# Nanobody variants against a Deinococcus N-acetyltransferase domain-containing protein

Target sequence: MYVGFLASTQGGEVVAGAGLLVLEWGPSRGDPQPYRARVVNIWTHPDWRRQGLAREGVLACLDAARQRGVTRLSLGTTAAAQGLYASLGFRGSATEMTLVL

Starting nanobody, numbered sequentially along the chain: QVQLQESGGGLVQAGGSLRLSCAASGSTSGIRIMGWYRQAPGKQRELVAAINSEGDIDYANSVKGRFTISRDNAANTVYLQMNSLKPEDTAVYYCNVLVLVREGKFIIYWGQGTQVTVSS

In silico complex, binder last:
């Protein structure tokens, strides 16, 4: 399930976005609950940065997850965005691995 | 919809002070961010300051220590106290707000702008 958030000007120009994926993850070792969410597609048009649009997008995603009873979330971050996500309670992990095929 | 009414602009000598106000009316319950932008002739519009509903503030580097943004949540009003004004601060100043109007949708509203002119 995908929940999208868009910020637009009154003229209809889209300047920022955020998304929430709600996934049936399945039970894992030490965590039998089957649902998780991932924050995705956080972006802000360069001319609109540094006014907190990304923060508000993430907050809206967190509220949407809570409304759906989901309590475990993840995201991928850039180095520049780590401070924002840490301020919202995200903590890093050294255990995620990726493969390009 | 949200309507924005700006006030407090004008002509001032360098080193002087002005206080801008912007009152929001209409469907204001979803306001998340209130802020100020400015645009000088021939330049791109730039962020001056923004404040969110939790009180977090961001300033442009060029105004830090001279300008103070504040917010009266009960009145849905944002203020910009501008001290130690320089000729380089001359611009049209715009109020804006970010409003969450429903799940999945934010809208940004702009005021009409107020002129600030700083004479040497």
């Amino acid at each position: 399930m995908y929940v999208g958030f868009l910020a637009s000007t009154q003229g209809g120009e889209v300047v920022a976005g955020a998304g929430l994926l709600v996934l049936e993850w399945g039970p894992s070792r030490g965590d039998p609950q089957p649902y998780r969410a991932r924050v995705v597609n956080i972006w802000t048009h360069p001319d609109w940065r540094r006014q907190g649009l990304a923060r508000e997008g993430v907050l809206a995603c967190l509220d949407a997850a809570r409304q759906r009873g989901v309590t475990r979330l993840s995201l991928g971050t850039t180095a520049a965005a780590q401070g924002l996500y840490a301020s919202l309670g995200f903590r890093g992990s050294a255990t995620e691995m990726t493969l390009v095929l | 919809q949200v309507q924005l009414q700006e006030s407090g602009g004008g002509l001032v000598q360098a080193g002087g002070s002005l206080r801008l106000s912007c009152a929001a009316s209409g469907s204001t319950s979803g306001i998340r961010i209130m802020g100020w932008y400015r645009q000088a002739p021939g330049k791109q519009r730039e962020l001056v300051a923004a404040i969110n509903s939790e009180g977090d503030i961001d300033y442009a580097n060029s105004v830090k220590g001279r300008f103070t943004i504040s917010r009266d949540n009960a009145a849905n009003t944002v203020y910009l106290q501008m001290n130690s004004l320089k000729p380089e601060d001359t611009a049209v100043y715009y109020c804006n707000v970010l409003v969450l109007v429903r799940e999945g949708k934010f809208i940004i509203y702009w005021g009409q702008g107020t002129q600030v002119t700083v004479s040497s």

All structures and outcomes here are computed predictions, and none rests on a binding measurement.

## The CDR3 strand and neighboring loops

Y59R/G104L/F106W is strongly disfavored by the calculation, which finds no reliable binding pose. In the starting binder, Gly104 and Phe106 hydrogen-bond through their backbones to the target strand carrying Leu6 and Ser8, and the Phe106 ring rests on target Phe5, Leu6, Ala7, Glu56 and Ala60. Binder Tyr59 only grazes target Arg50. Larger side chains may crowd the strand pairing, but no single mutation can be blamed.

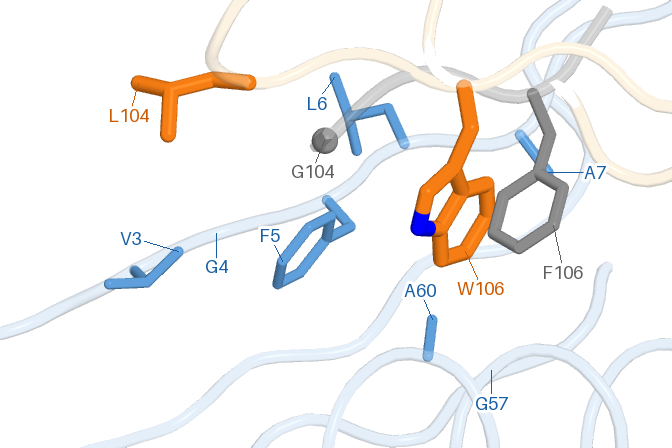
F106W and G104L near target Phe5, Leu6, Ala7 and Ala60, with old side chains in gray, new ones in orange and target residues in blue. Throughout, dashed lines are the polar contacts of just the one model drawn; some don't hold up in repeat predictions, and the text doesn't count them.

E54V/E103V/Y109S is also expected to be a much weaker binder, again without a dependable pose. The mutations remove the side chains that form salt bridges from binder Glu54 to target Arg55 and from binder Glu103 to target Arg68, along with the Tyr109 ring that lies against target Gln10. Their separate costs are unresolved.

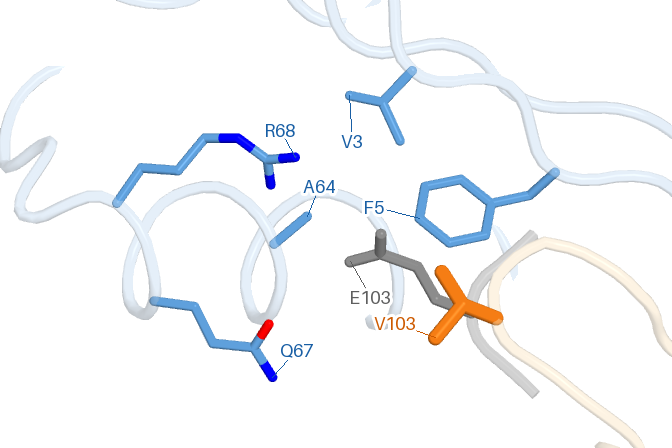
E103V beside target Val3, Phe5 and Arg68.

With K105L, the modelled interface improves. Binder Lys105 only brushes target Leu6, and the leucine lightly touches both Phe5 and Leu6. A nonpolar side chain plausibly suits these neighbors better than a charged one, although the contacts change little. This variant becomes the parent sequence.

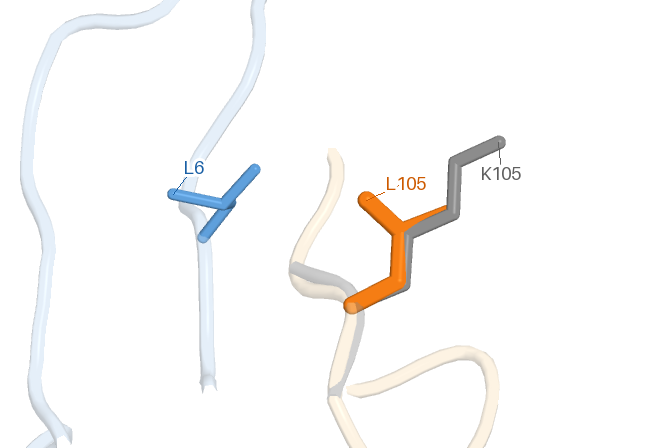
K105L next to target Leu6.

I33R/F106Y/I107E is predicted to bind far more weakly than the new parent. In CDR1, Arg33 keeps the isoleucine's contact with target Glu56 but loses Gly52. Binder Tyr106 retains the backbone hydrogen bonds yet no longer rests on target Glu56, and Glu107 remains peripheral. Each mutation adds polarity, which may be costly where the target is closely covered.

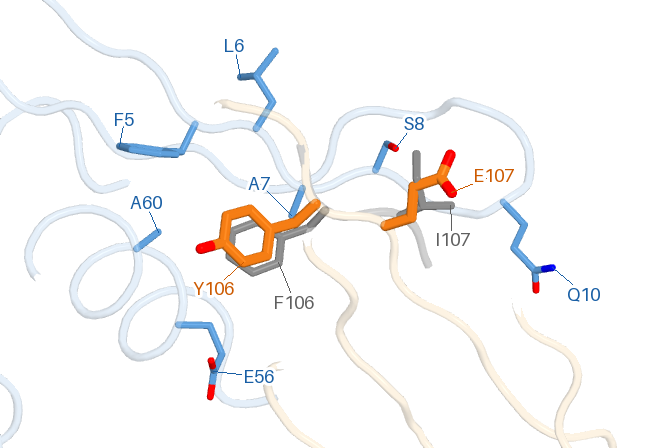
F106Y and I107E with target Phe5 to Ser8, Gln10, Glu56 and Ala60.

I33H alone makes the modelled interface deteriorate sharply. The histidine gains a hydrogen bond to target Glu56 but gives up the contact with Gly52, and binder Arg32 stops packing against Glu56. Both replacements at position 33 show these losses, suggesting that isoleucine's nonpolar fit against the helix matters more than an added polar interaction.

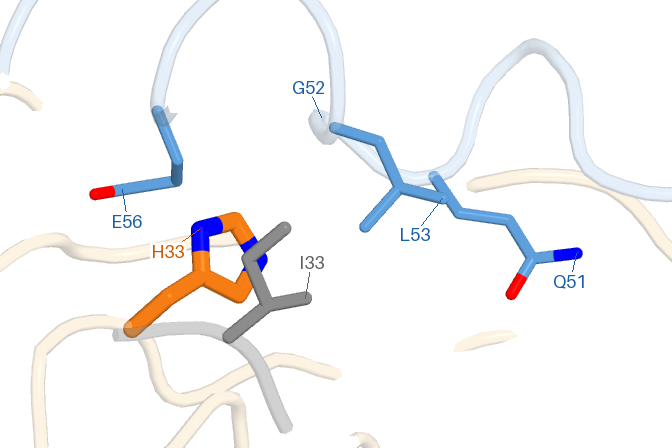
I33H facing target Gln51, Gly52, Leu53 and Glu56.

The calculation strongly disfavors G104D. The backbone hydrogen bond to target Leu6 survives, but binder Glu103 loses its salt bridge with target Arg68, and both Glu103 and Phe106 lose their packing against target Phe5. In this parent, adding a side chain at 104 appears to unsettle its neighbors.

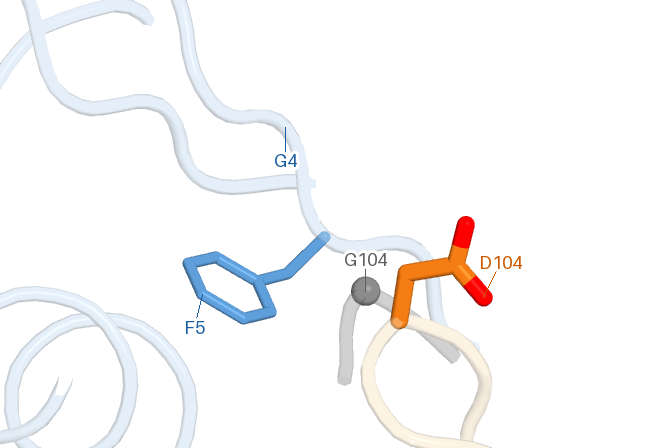
G104D beside target Gly4 and Phe5.

G104Y is likewise expected to be a much weaker binder. The new ring lies against target Val3 and Phe5, and the backbone bond persists. However, binder Glu103 again loses Phe5 and Arg68, while Phe106 comes away from target Glu56. The added contact apparently does not repay the disturbance to the loop.

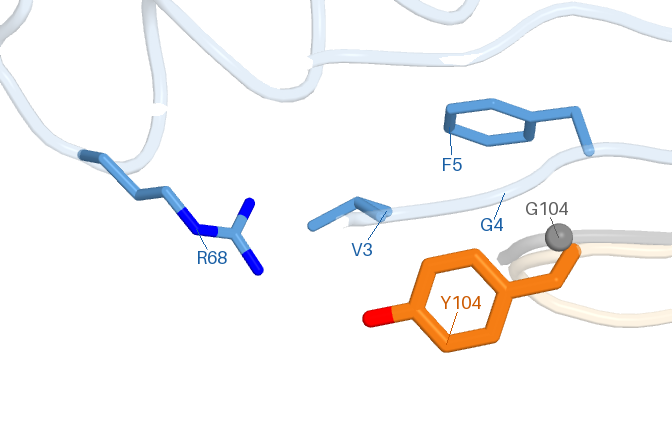
G104Y among target Val3, Gly4, Phe5 and Arg68.

L98Y is predicted to bind much more weakly, and the variant cannot be placed on the target with confidence. Leu98, in CDR3, sits against Leu53 and Glu56 of the target helix. A long, rigid tyrosine is probably too large for this space.

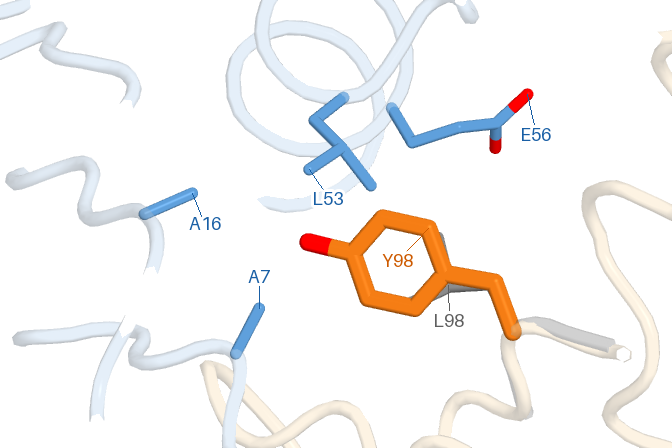
L98Y, laid onto the parent's pose, with target Ala7, Ala16, Leu53 and Glu56.

## The Arg50 loop and the CDR3 turn

D58N is favored by the calculation. In CDR2, Asp58 forms a salt bridge with target Arg50, whereas the asparagine only skims Arg50 and Gln51. Framework Leu47 of the binder now packs against Arg50. The exchange suggests that this salt bridge is dispensable, though the contacts do not fully explain the gain. D58N joins K105L in the parent sequence.

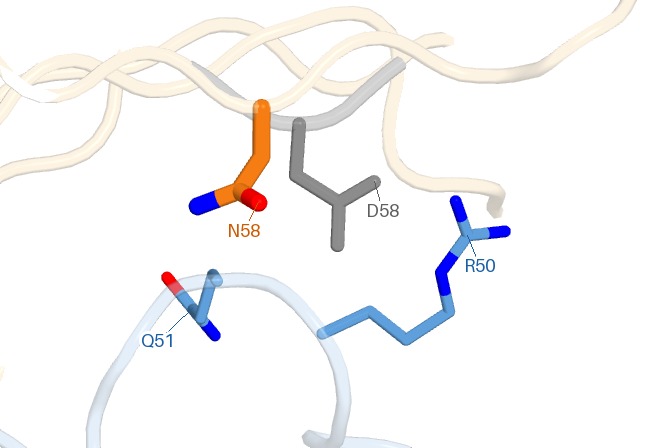
D58N near target Arg50 and Gln51.

On this new parent, G104D is predicted to bind more weakly, by a smaller margin than before. The bond to target Leu6 holds, and binder Asn58 gains a hydrogen bond to the backbone of target Arg50. Binder Leu100 and Glu103 both lose target Phe5, however, and Glu103 also loses Val3. The cost again seems to fall on the surrounding loop.

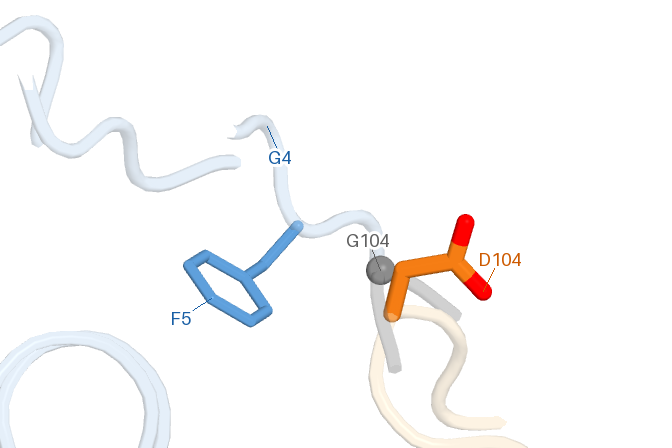
G104D with target Gly4 and Phe5.

The modelled interface deteriorates with L105I. The isoleucine still brushes target Leu6 but no longer reaches Phe5, and binder Leu100 also loses its hold on Phe5. Branching closer to the backbone may make isoleucine a poorer fit here than its isomer leucine.

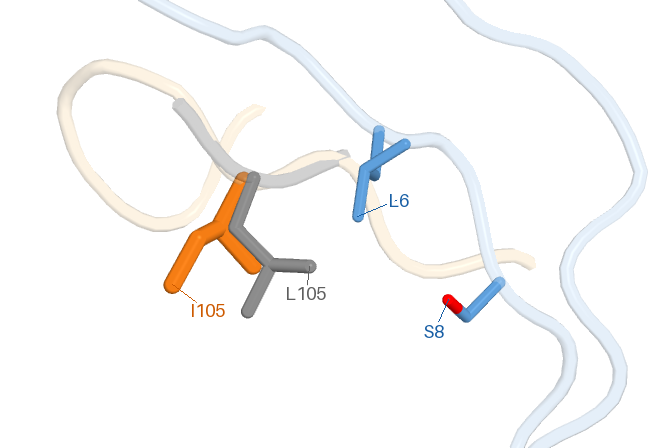
L105I alongside target Leu6 and Ser8.

A50P/L100R/G104D is expected to be a stronger binder. In CDR2, Pro50 rests on target Gln51 as the alanine did. Binder Arg100 trades leucine's contact with target Phe5 for packing on Ala60 and a salt bridge with Asp63, and Asp104 keeps the backbone bond to target Leu6. Binder Asn58 bonds to the backbone of target Arg50, while Asp56 loses its salt bridge with target Arg55.

G104D is disfavored alone, so its effect may depend on its companions. Perhaps a loop held at target Asp63 relies less on Phe5, but no variant isolates L100R or A50P. All three mutations pass into the parent sequence.

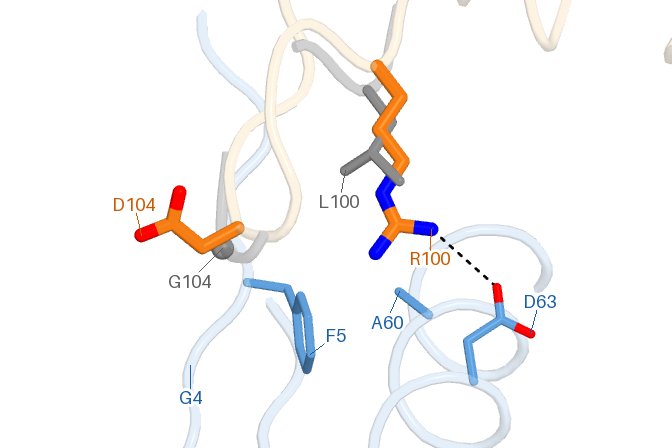
G104D and L100R with target Gly4, Phe5, Ala60 and Asp63.

## The helix face and its borders

D56E leaves predicted binding essentially unchanged. The longer CDR2 side chain forms a salt bridge with target Arg55, which Asp56 now hardly reaches. Binder Glu54 already pairs with that arginine, so another acidic partner may add little. The parent keeps Asp56.

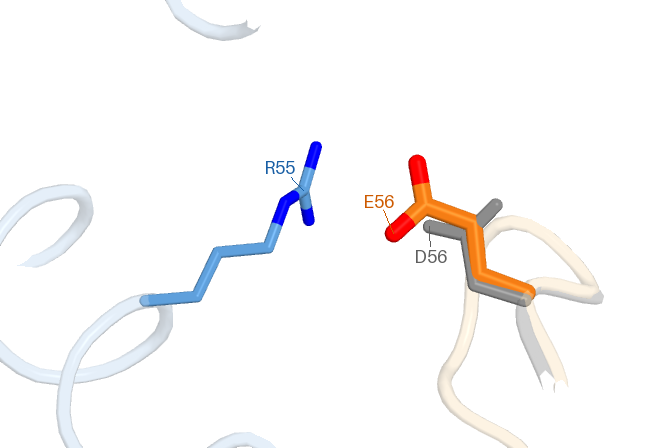
D56E next to target Arg55.

D56E/L98R/E103D is strongly disfavored by the calculation and yields no trustworthy pose. D56E is neutral alone, and binder Glu103 only grazes target Phe5 and Gln67 in this parent. The likeliest cause is therefore L98R, which puts a long, charged side chain where leucine meets target Leu53, although this mutation is not tested separately.

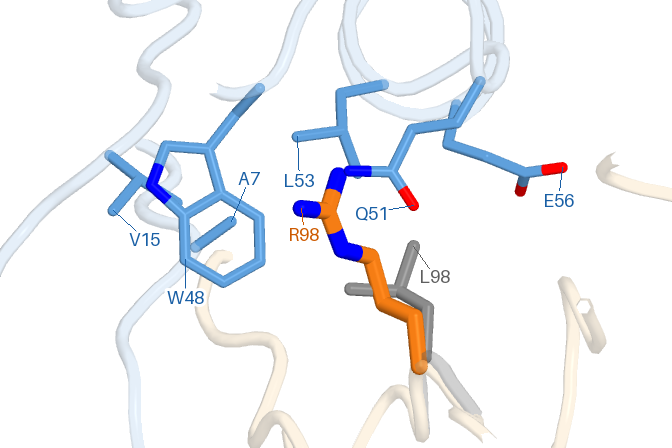
L98R, superimposed on the parent's pose, with target Trp48, Gln51, Leu53 and Glu56.

With E103A, the modelled interface is about as good as before. The alanine stays in faint contact with target Phe5, and binder Asp56 regains its salt bridge with target Arg55. Glu103 no longer pairs with target Arg68 in this parent, so shortening it presumably sacrifices little. The mutation is not carried forward.

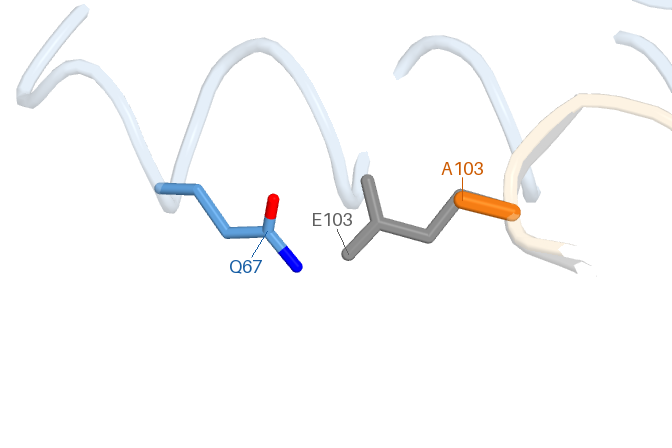
E103A near target Gln67.

P50Y/E54W/N96E is predicted to bind more weakly. Binder Tyr50 covers target Gly52 as well as Gln51, and Trp54 exchanges the salt bridge with target Arg55 for packing on Leu59. Glu96, like the asparagine, scarcely meets target Trp48 and Gln51. Binder Leu47 and Asn58 both lose their hold on target Arg50. The added aromatic surface seems not to offset these losses, whichever mutation causes them.

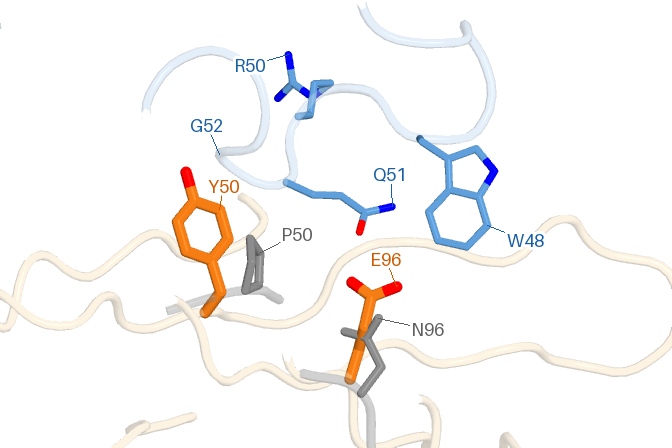
P50Y and N96E with target Trp48, Arg50, Gln51 and Gly52.

R32N is expected to be a far weaker binder. The asparagine in CDR1 still lies against target Glu56 and hydrogen-bonds to it, but the arginine's salt bridge is gone. No other contact changes, which points to charge pairing as important at this site.

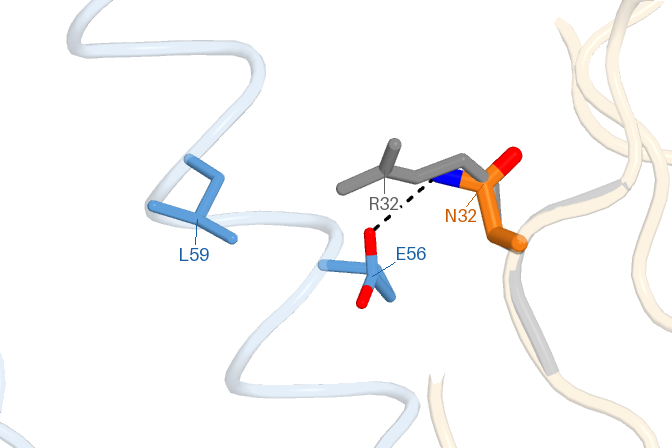
R32N facing target Glu56 and Leu59.

The calculation disfavors I107N. Binder Ile107 lightly touches target Ser8 and Gln10, and the asparagine only Ser8, while binder Glu103 recovers its salt bridge with target Arg68. These changes do little to explain the result. Isoleucine's greater preference for strand conformations may help hold CDR3 in shape.

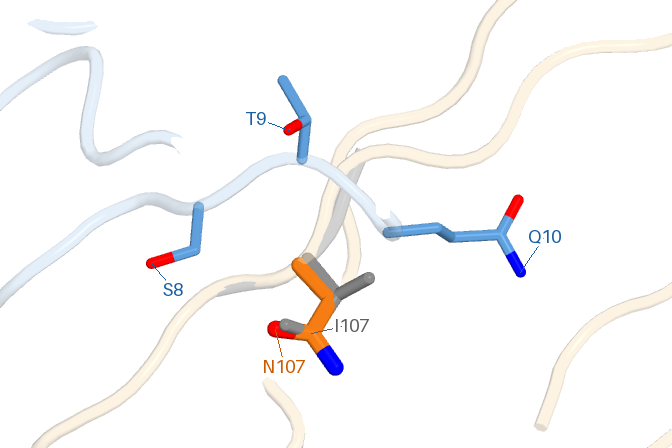
I107N beside target Ser8, Thr9 and Gln10.

P50G makes the modelled interface deteriorate. Binder Pro50 rests on target Gln51, whereas glycine makes no lasting contact, and renewed packing of framework Tyr37 on Gln51 apparently does not compensate. A small side chain seems useful here, and glycine may also loosen the backbone.

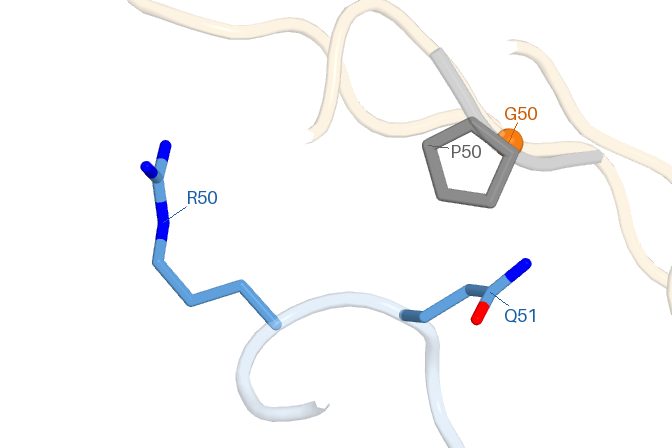
P50G near target Arg50 and Gln51.

## What the predictions favor

The best design carries A50P/D58N/L100R/G104D/K105L. It has a confidently modelled interface and is predicted to bind much more tightly than the starting nanobody.

Final sequence: QVQLQESGGGLVQAGGSLRLSCAASGSTSGIRIMGWYRQAPGKQRELVAPINSEGDINYANSVKGRFTISRDNAANTVYLQMNSLKPEDTAVYYCNVLVRVREDLFIIYWGQGTQVTVSS

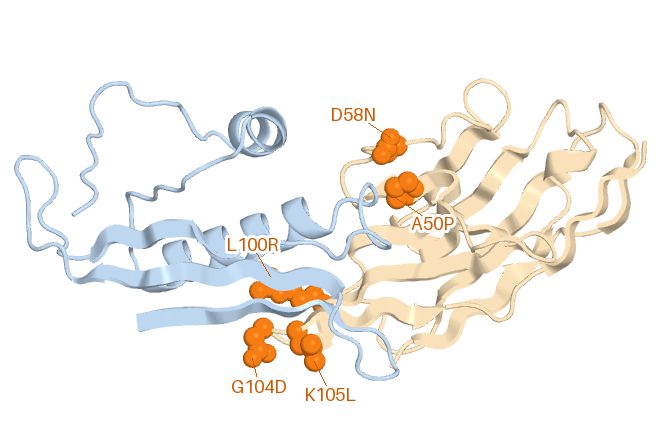
The final complex, with the target in pale blue, the binder in pale orange and side chains that differ from the start as orange spheres.

The predictions favor a CDR3 whose backbone, at positions 104, 106 and 108, pairs with target Leu6 and Ser8. Binder Phe106 spans the target's strand and helix, while Leu98 and Ile33 supply aliphatic packing around target Leu53, Gly52 and Glu56. Leucine is preferred at binder position 105 and isoleucine at 107. Binder Ile108 and Trp110 cover target Trp48, and Tyr109 meets Gln10, though these contacts are not tested individually.

Along the helix, the best-supported charge pair is binder Arg32 with target Glu56. The best design also pairs its Arg100 with target Asp63 and its Glu54 with target Arg55. At the target's Arg50 and Gln51, the calculation favors a neutral Asn58 and a compact side chain at binder position 50, alongside framework Tyr37 and Leu47. Binder positions 56 and 103 tolerate some change in this design.

The predictions argue against bulky or charged residues at binder position 98, polar replacements for Ile33, and removing the charge of Arg32. They also disfavor replacing Gly104 on its own, since aspartate appears in a favored variant only together with Pro50 and Arg100.